Biochemist: The target is a bacterial DUF7718 domain-containing protein: MEYKSYVHMLTPTDRKRYQHLREGKKISGFVVQYETKIGDKWYPVVRYDTAHGVAHKDVLNHRGLREKVMLGEMDYKEALNLADVDIRENWTSYRAQFLRRMGKSTTPP

The starting nanobody, numbered sequentially, is: DVQLQASGGGSVQAGGSLRLSCVASQNILLILYLGWYRQVPGSQRERVALISQFYTEYAGSVEGRFTISRDNAKNSIYLQMNNLKPEDSAVYYCRADYGRIYWGQGTQVTVSS

Predicted structure:
Amino acid sequence: MEYKSYVHMLTPTDRKRYQHLREGKKISGFVVQYETKIGDKWYPVVRYDTAHGVAHKDVLNHRGLREKVMLGEMDYKEALNLADVDIRENWTSYRAQFLRRMGKSTTPP
Amino acid sequence: DVQLQASGGGSVQAGGSLRLSCVASQNILLILYLGWYRQVPGSQRERVALISQFYTEYAGSVEGRFTISRDNAKNSIYLQMNNLKPEDSAVYYCRADYGRIYWGQGTQVTVSS
């Protein structure tokens, strides 16, 4: 069983965090999360993970409410690759959406 | 393989508190998810709380009353259970996701009205 955990900074205030387990060539589980820093706090914005036995994607608001995005049946290596590409290419769009929703909310977290 | 040893169960009156502990044989920094599940006779195990290096998650029925935490130095996770209700009575199991699912031995929690 091989474990990897690391952080990739996209900017000083935007980062991708991930952790995965590998058994040979097989991905046994993972978490990949894009985060943005607002003030002194890091907020999760998009998360892909295998917490419930299947890969799934969540888009989060500043209060931690999750909007699930259907991925369909997918092997974990494909899902991990998708998560990496999606965040690398689209994190600015996810950040913009996150900030727009944060600006529209008047309810405290 | 991961071995898990749960403890801290017992009997309390409604409104009381208990703290469960689970010690892992593997460095918990290498475990994707640790958590607590519970089971009453005749039912499937249900998730109570989950912890990773990224977030915690709770069943709706315990949110605000239960808190999962970890102590990396002691290779342990905990479940602080406050304002206990009779419906919280169950056998509680520690669970680890380390490529495969590993279960600890159960610890009984009994809440009397």

Structural biologist: All structures and binding outcomes here are computed, and none has been measured.

Biochemist: What does Leu50Thr in the nanobody's CDR2 do?

Structural biologist: It is predicted to be neutral, so the starting design remains the current lead. Leucine only grazes the target's Ala51 and threonine makes no lasting contact, so little seems at stake.

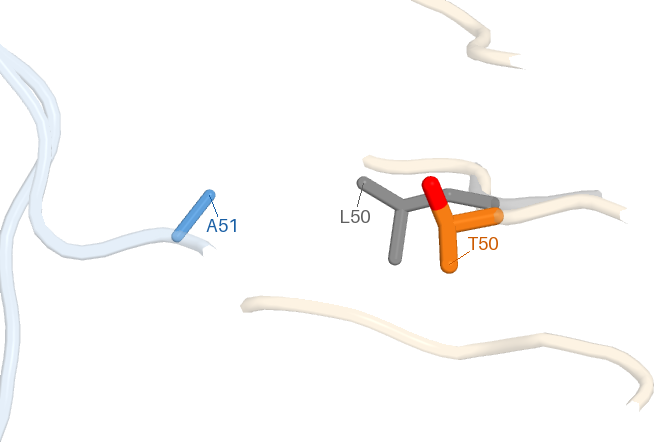
Leu50Thr near Ala51, with the old side chain gray, the new one orange and target residues blue. Throughout, dashed lines are the polar contacts of just the one model drawn; the text follows the consensus of the predictions, so the two can differ.

Biochemist: And Gly99Ala in CDR3?

Structural biologist: Predicted binding is weaker. Glycine brushes the target's Met1, Leu21 and Ser28, and the mutant has no reliable placement. Perhaps even a methyl group crowds this spot.

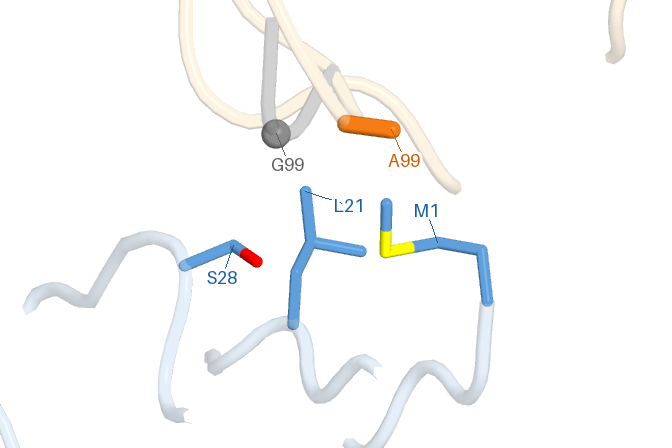
Gly99Ala overlaid on the earlier pose, with the target's Met1, Leu21 and Ser28.

Biochemist: What about Tyr55Leu in CDR2?

Structural biologist: The modelled interaction gets much weaker. Tyrosine lies against the target's Arg47 and hydrogen-bonds to Asp49. Leucine lacks both ring and hydroxyl, which may explain why no convincing complex emerges.

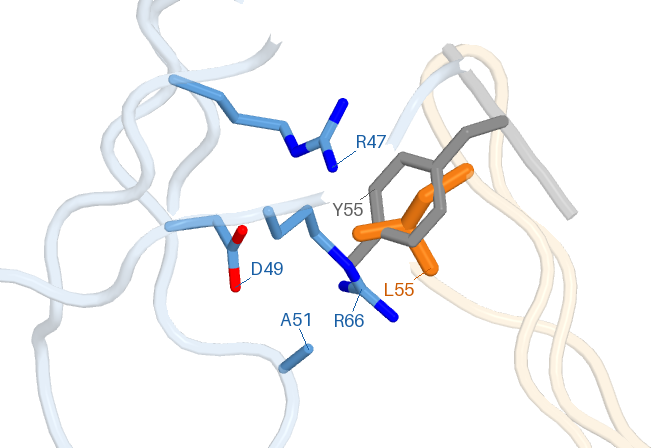
Tyr55Leu with the target's Arg47, Asp49, Ala51 and Arg66.

Biochemist: How does Leu29Gln in CDR1 fare?

Structural biologist: It ranks higher and becomes the current lead. Both residues make a backbone hydrogen bond to the target's Tyr3, and the nanobody's framework Arg47 loses its contact with the target's His52. The contacts don't explain the gain.

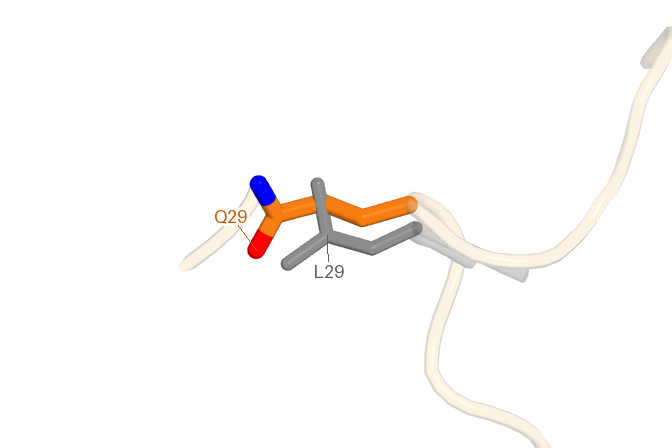
Leu29Gln, with no target residue near enough to draw.

Biochemist: What of Leu32Tyr with Tyr33Arg, both in CDR1?

Structural biologist: Predicted binding is far weaker, with no dependable pose. Leu32 normally rests on the target's Gln19, Leu21 and Gly29. Tyr33 covers the target's Val31, Thr50 and Ala51, hydrogen-bonding to Asp49 and nearby backbone. Added bulk or charge could be responsible, but the swaps can't be separated.

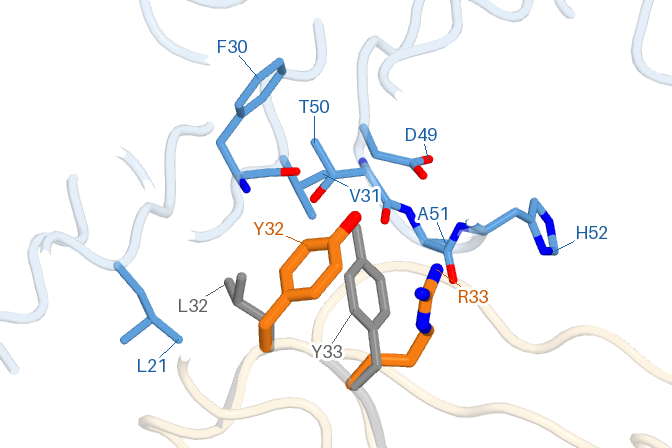
Leu32Tyr and Tyr33Arg overlaid on the earlier pose, with target residues including Leu21, Val31 and Asp49.

Biochemist: And Tyr55Trp plus Glu57His in CDR2?

Structural biologist: That mutant ranks far lower and can't be placed with confidence. It gives up the tyrosine that bonds to the target's Asp49, and the glutamate that hydrogen-bonds to His52 and forms a salt bridge with Arg66. Either loss could matter.

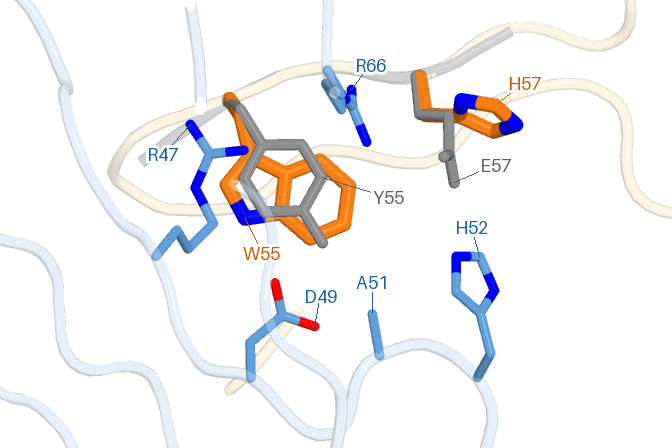
Tyr55Trp and Glu57His overlaid on the earlier pose, with target residues including Asp49, His52 and Arg66.

Biochemist: What does Gly99Pro do?

Structural biologist: It is predicted to be deleterious. Like alanine, proline leaves the pose uncertain, suggesting that the loop needs glycine's small size or backbone freedom beside the target's Met1, Leu21 and Ser28.

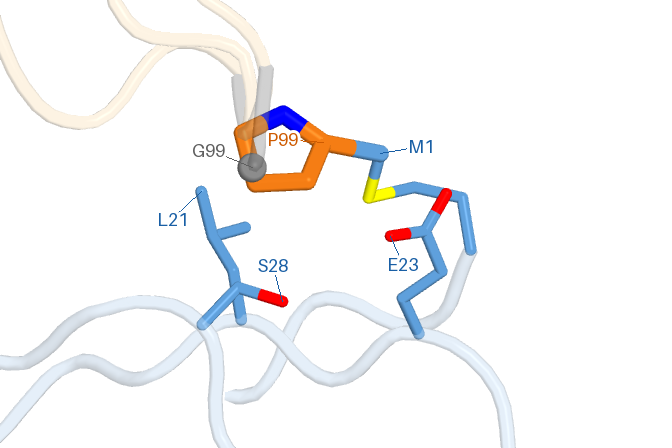
Gly99Pro with the target's Met1, Leu21, Glu23 and Ser28.

Biochemist: How about Leu30Glu in CDR1?

Structural biologist: Predicted binding is essentially unchanged, and the swap isn't kept. Glutamate leans on the target's Tyr3 as leucine does, presumably through its methylene groups.

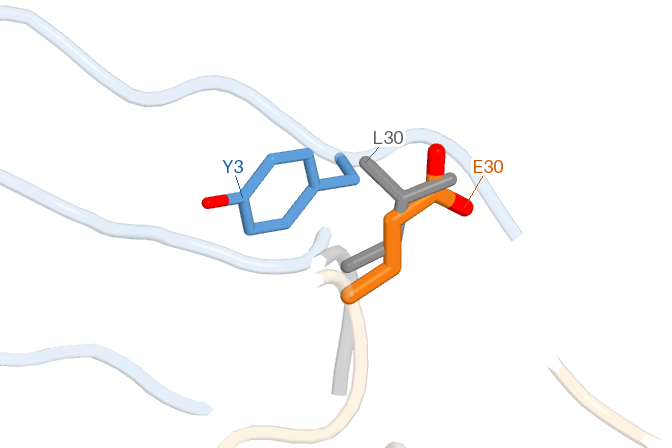
Leu30Glu beside the target's Tyr3.

Biochemist: And Tyr33Phe?

Structural biologist: The modelled interaction gets much stronger, making this the current lead. Tyrosine's hydrogen bonds to the target's Asp49 and the backbone of Phe30, Thr50 and Ala51 disappear, while the ring sits against Val31, Asp49, Thr50 and Ala51. Burying a hydroxyl means stripping away its water, and those bonds may not repay that cost.

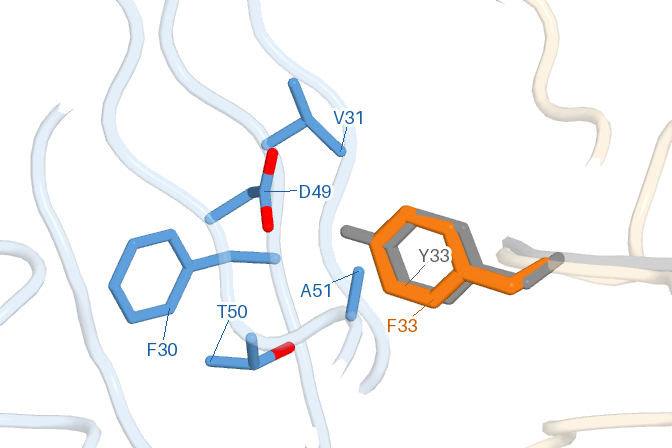
Tyr33Phe with the target's Phe30, Val31, Asp49, Thr50 and Ala51.

Biochemist: What happens with Tyr55Ile?

Structural biologist: It ranks far lower. Isoleucine touches the target's Val31, Arg47 and Asp49, but loses the Asp49 hydrogen bond and the Arg66 contact. Elsewhere, the nanobody's Gln29 and Glu57 lose hydrogen bonds while its Gln53 gains some. Nonpolar packing apparently can't replace tyrosine among these charges.

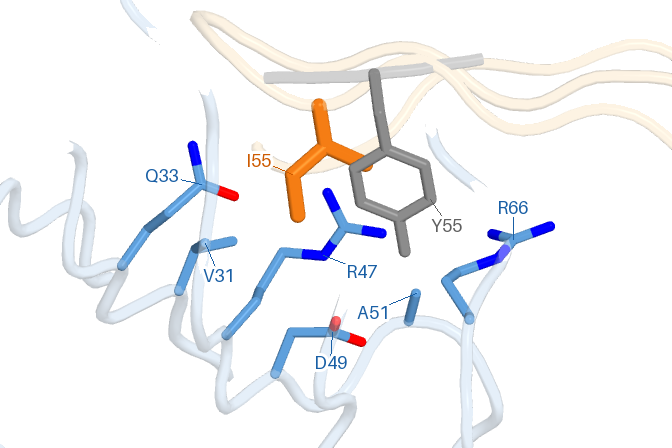
Tyr55Ile with target residues including Val31, Arg47, Asp49 and Arg66.

Biochemist: And Phe33Tyr together with Gly99Gln?

Structural biologist: Predicted binding is much weaker, and no trustworthy pose appears. The hydroxyl returns beside the target's Asp49, undoing the earlier gain. Yet the previous lead docks with Tyr33, so glutamine near the target's Leu21 probably adds harm.

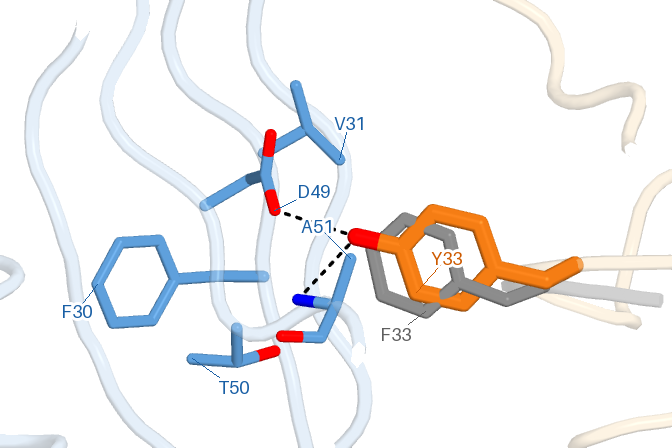
The Phe33Tyr swap with target residues including Val31, Asp49 and Thr50.

Biochemist: What about Phe54Val in CDR2?

Structural biologist: The modelled interaction gets weaker. Valine keeps the target's Gln19, Val31 and Gln33 but no longer reaches Arg17. Although the nanobody's Gln53 gains a backbone hydrogen bond, its Gln29 loses one and its Leu32 slips off the target's Gln19 and Leu21. The broad ring may help seat its neighbors.

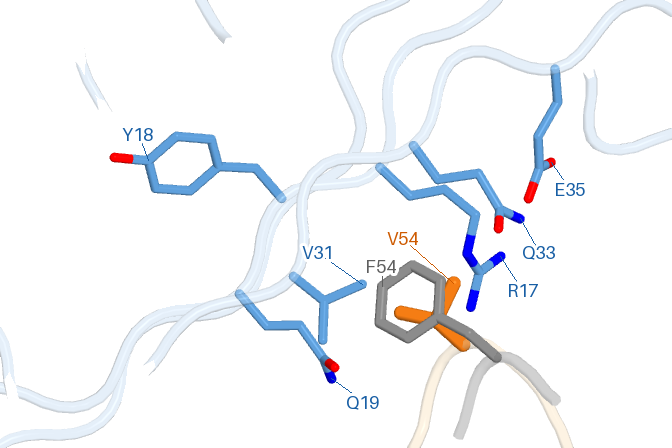
Phe54Val with target residues including Arg17, Gln19, Val31 and Gln33.

Biochemist: How does Glu57Ser do?

Structural biologist: It is predicted to be deleterious. Short, uncharged serine only skims the target's Arg66, giving up the salt bridge and the His52 hydrogen bond. The nanobody's Tyr55 also loses touch with Arg66. Reach and negative charge both appear useful.

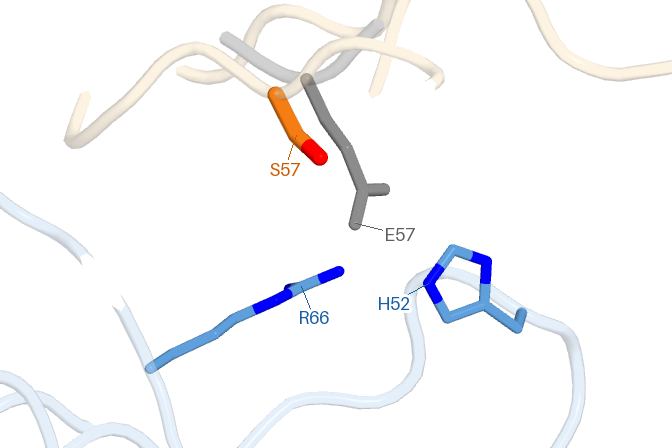
Glu57Ser with the target's His52 and Arg66.

Biochemist: And Phe54Tyr with Tyr55Leu?

Structural biologist: This mutant ranks much lower, without a credible pose. It adds a hydroxyl near the target's Arg17 and Gln33 and removes the one bonding to Asp49. Tyr55Leu alone is already very damaging in the predictions, so Phe54Tyr can't be judged.

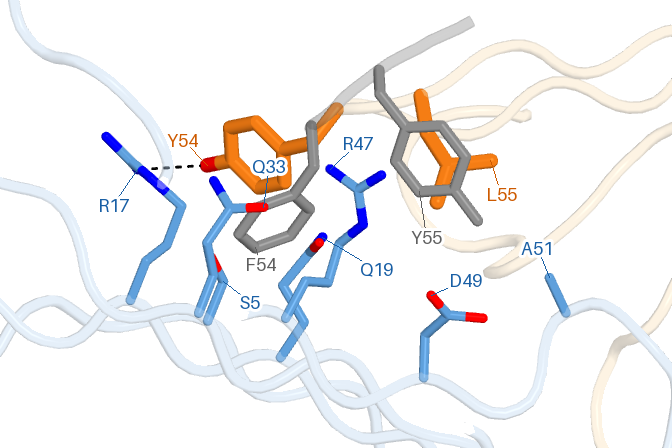
Phe54Tyr and Tyr55Leu with target residues including Arg17, Gln33, Arg47 and Asp49.

Biochemist: What does Phe33Trp do?

Structural biologist: Predicted binding is weaker. Tryptophan covers the same target residues as phenylalanine, but the nanobody's Tyr55 stops packing against the target's Asp49, and its Glu57 against Arg66. The larger ring may nudge CDR2 aside.

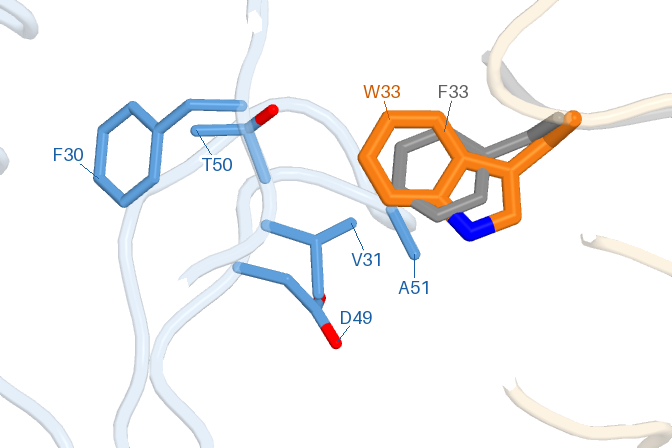
Phe33Trp with target residues including Val31, Asp49, Thr50 and Ala51.

Biochemist: And Leu32Trp?

Structural biologist: The modelled interaction gets far weaker, with no settled placement. Leucine fits against the target's Gln19, Leu21, Gly29 and Phe30, a space probably too tight for tryptophan.

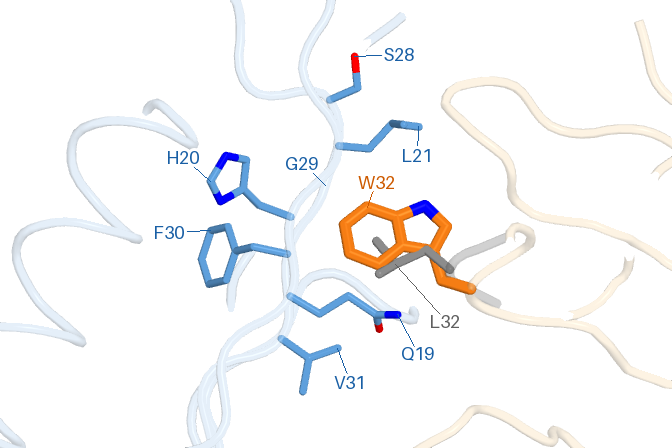
Leu32Trp with target residues including Gln19, Leu21, Gly29 and Phe30.

Biochemist: What about Leu30Glu with Gln53Asn in CDR2?

Structural biologist: The pair is predicted to be beneficial and becomes the current lead. Glu30 keeps leucine's contact with the target's Tyr3, while the shorter amide of Asn53 adds a hydrogen bond to the existing contact with the target's Gln19. That bond is a plausible cause, since Leu30Glu looks neutral in an earlier lead, but no mutant isolates Gln53Asn.

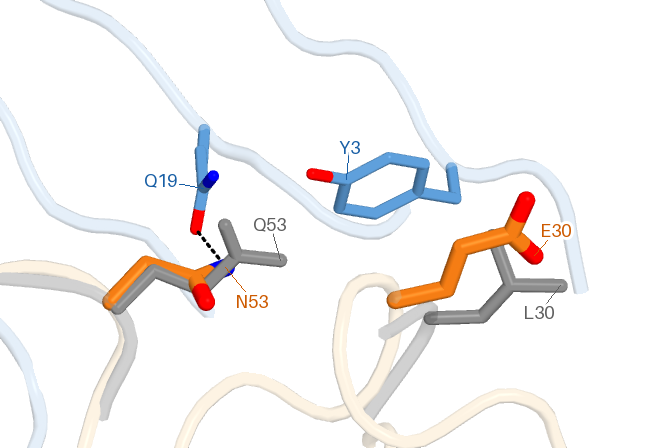
Gln53Asn and Leu30Glu with the target's Tyr3 and Gln19.

Biochemist: Which design is best overall?

Structural biologist: That one, carrying Leu29Gln, Leu30Glu, Tyr33Phe and Gln53Asn. It ranks far higher than the start, with a confidently predicted interface: DVQLQASGGGSVQAGGSLRLSCVASQNIQEILFLGWYRQVPGSQRERVALISNFYTEYAGSVEGRFTISRDNAKNSIYLQMNNLKPEDSAVYYCRADYGRIYWGQGTQVTVSS

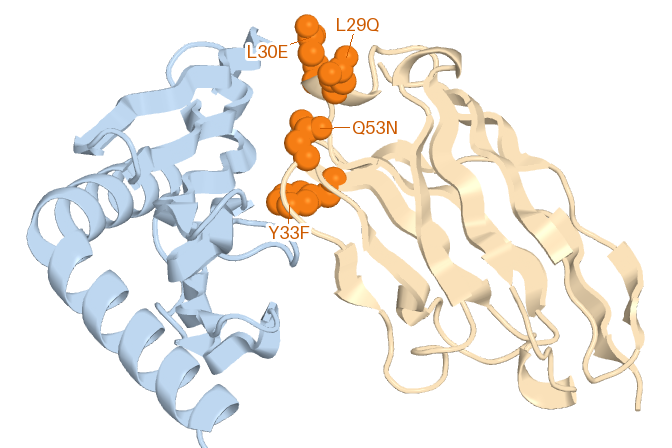
The final complex, with the target pale blue, the nanobody pale orange and changed side chains as orange spheres.

Biochemist: So what does this target want from a binder?

Structural biologist: The predictions favor a snug, nonpolar center: the nanobody's Leu32 against the target's Leu21 and Gly29, Phe33 over Val31, Thr50 and Ala51, and Phe54 spanning Arg17 to Gln33. Beside these they favor matched polar groups, with the nanobody's Tyr55 bonding to the target's Asp49, Glu57 pairing with Arg66 and His52, and possibly Asn53 meeting Gln19.

In CDR3, Tyr98 rests on the target's Met1 and Leu21, and Arg100 pairs with Glu23, though neither is varied. Nanobody position 29 does better with glutamine than leucine, while 30 and 50 tolerate the polar swaps tried. The predictions argue against extra bulk at 32, tyrosine or tryptophan at 33, a small side chain at 54, an aliphatic one at 55, losing the acid at 57, and replacing Gly99.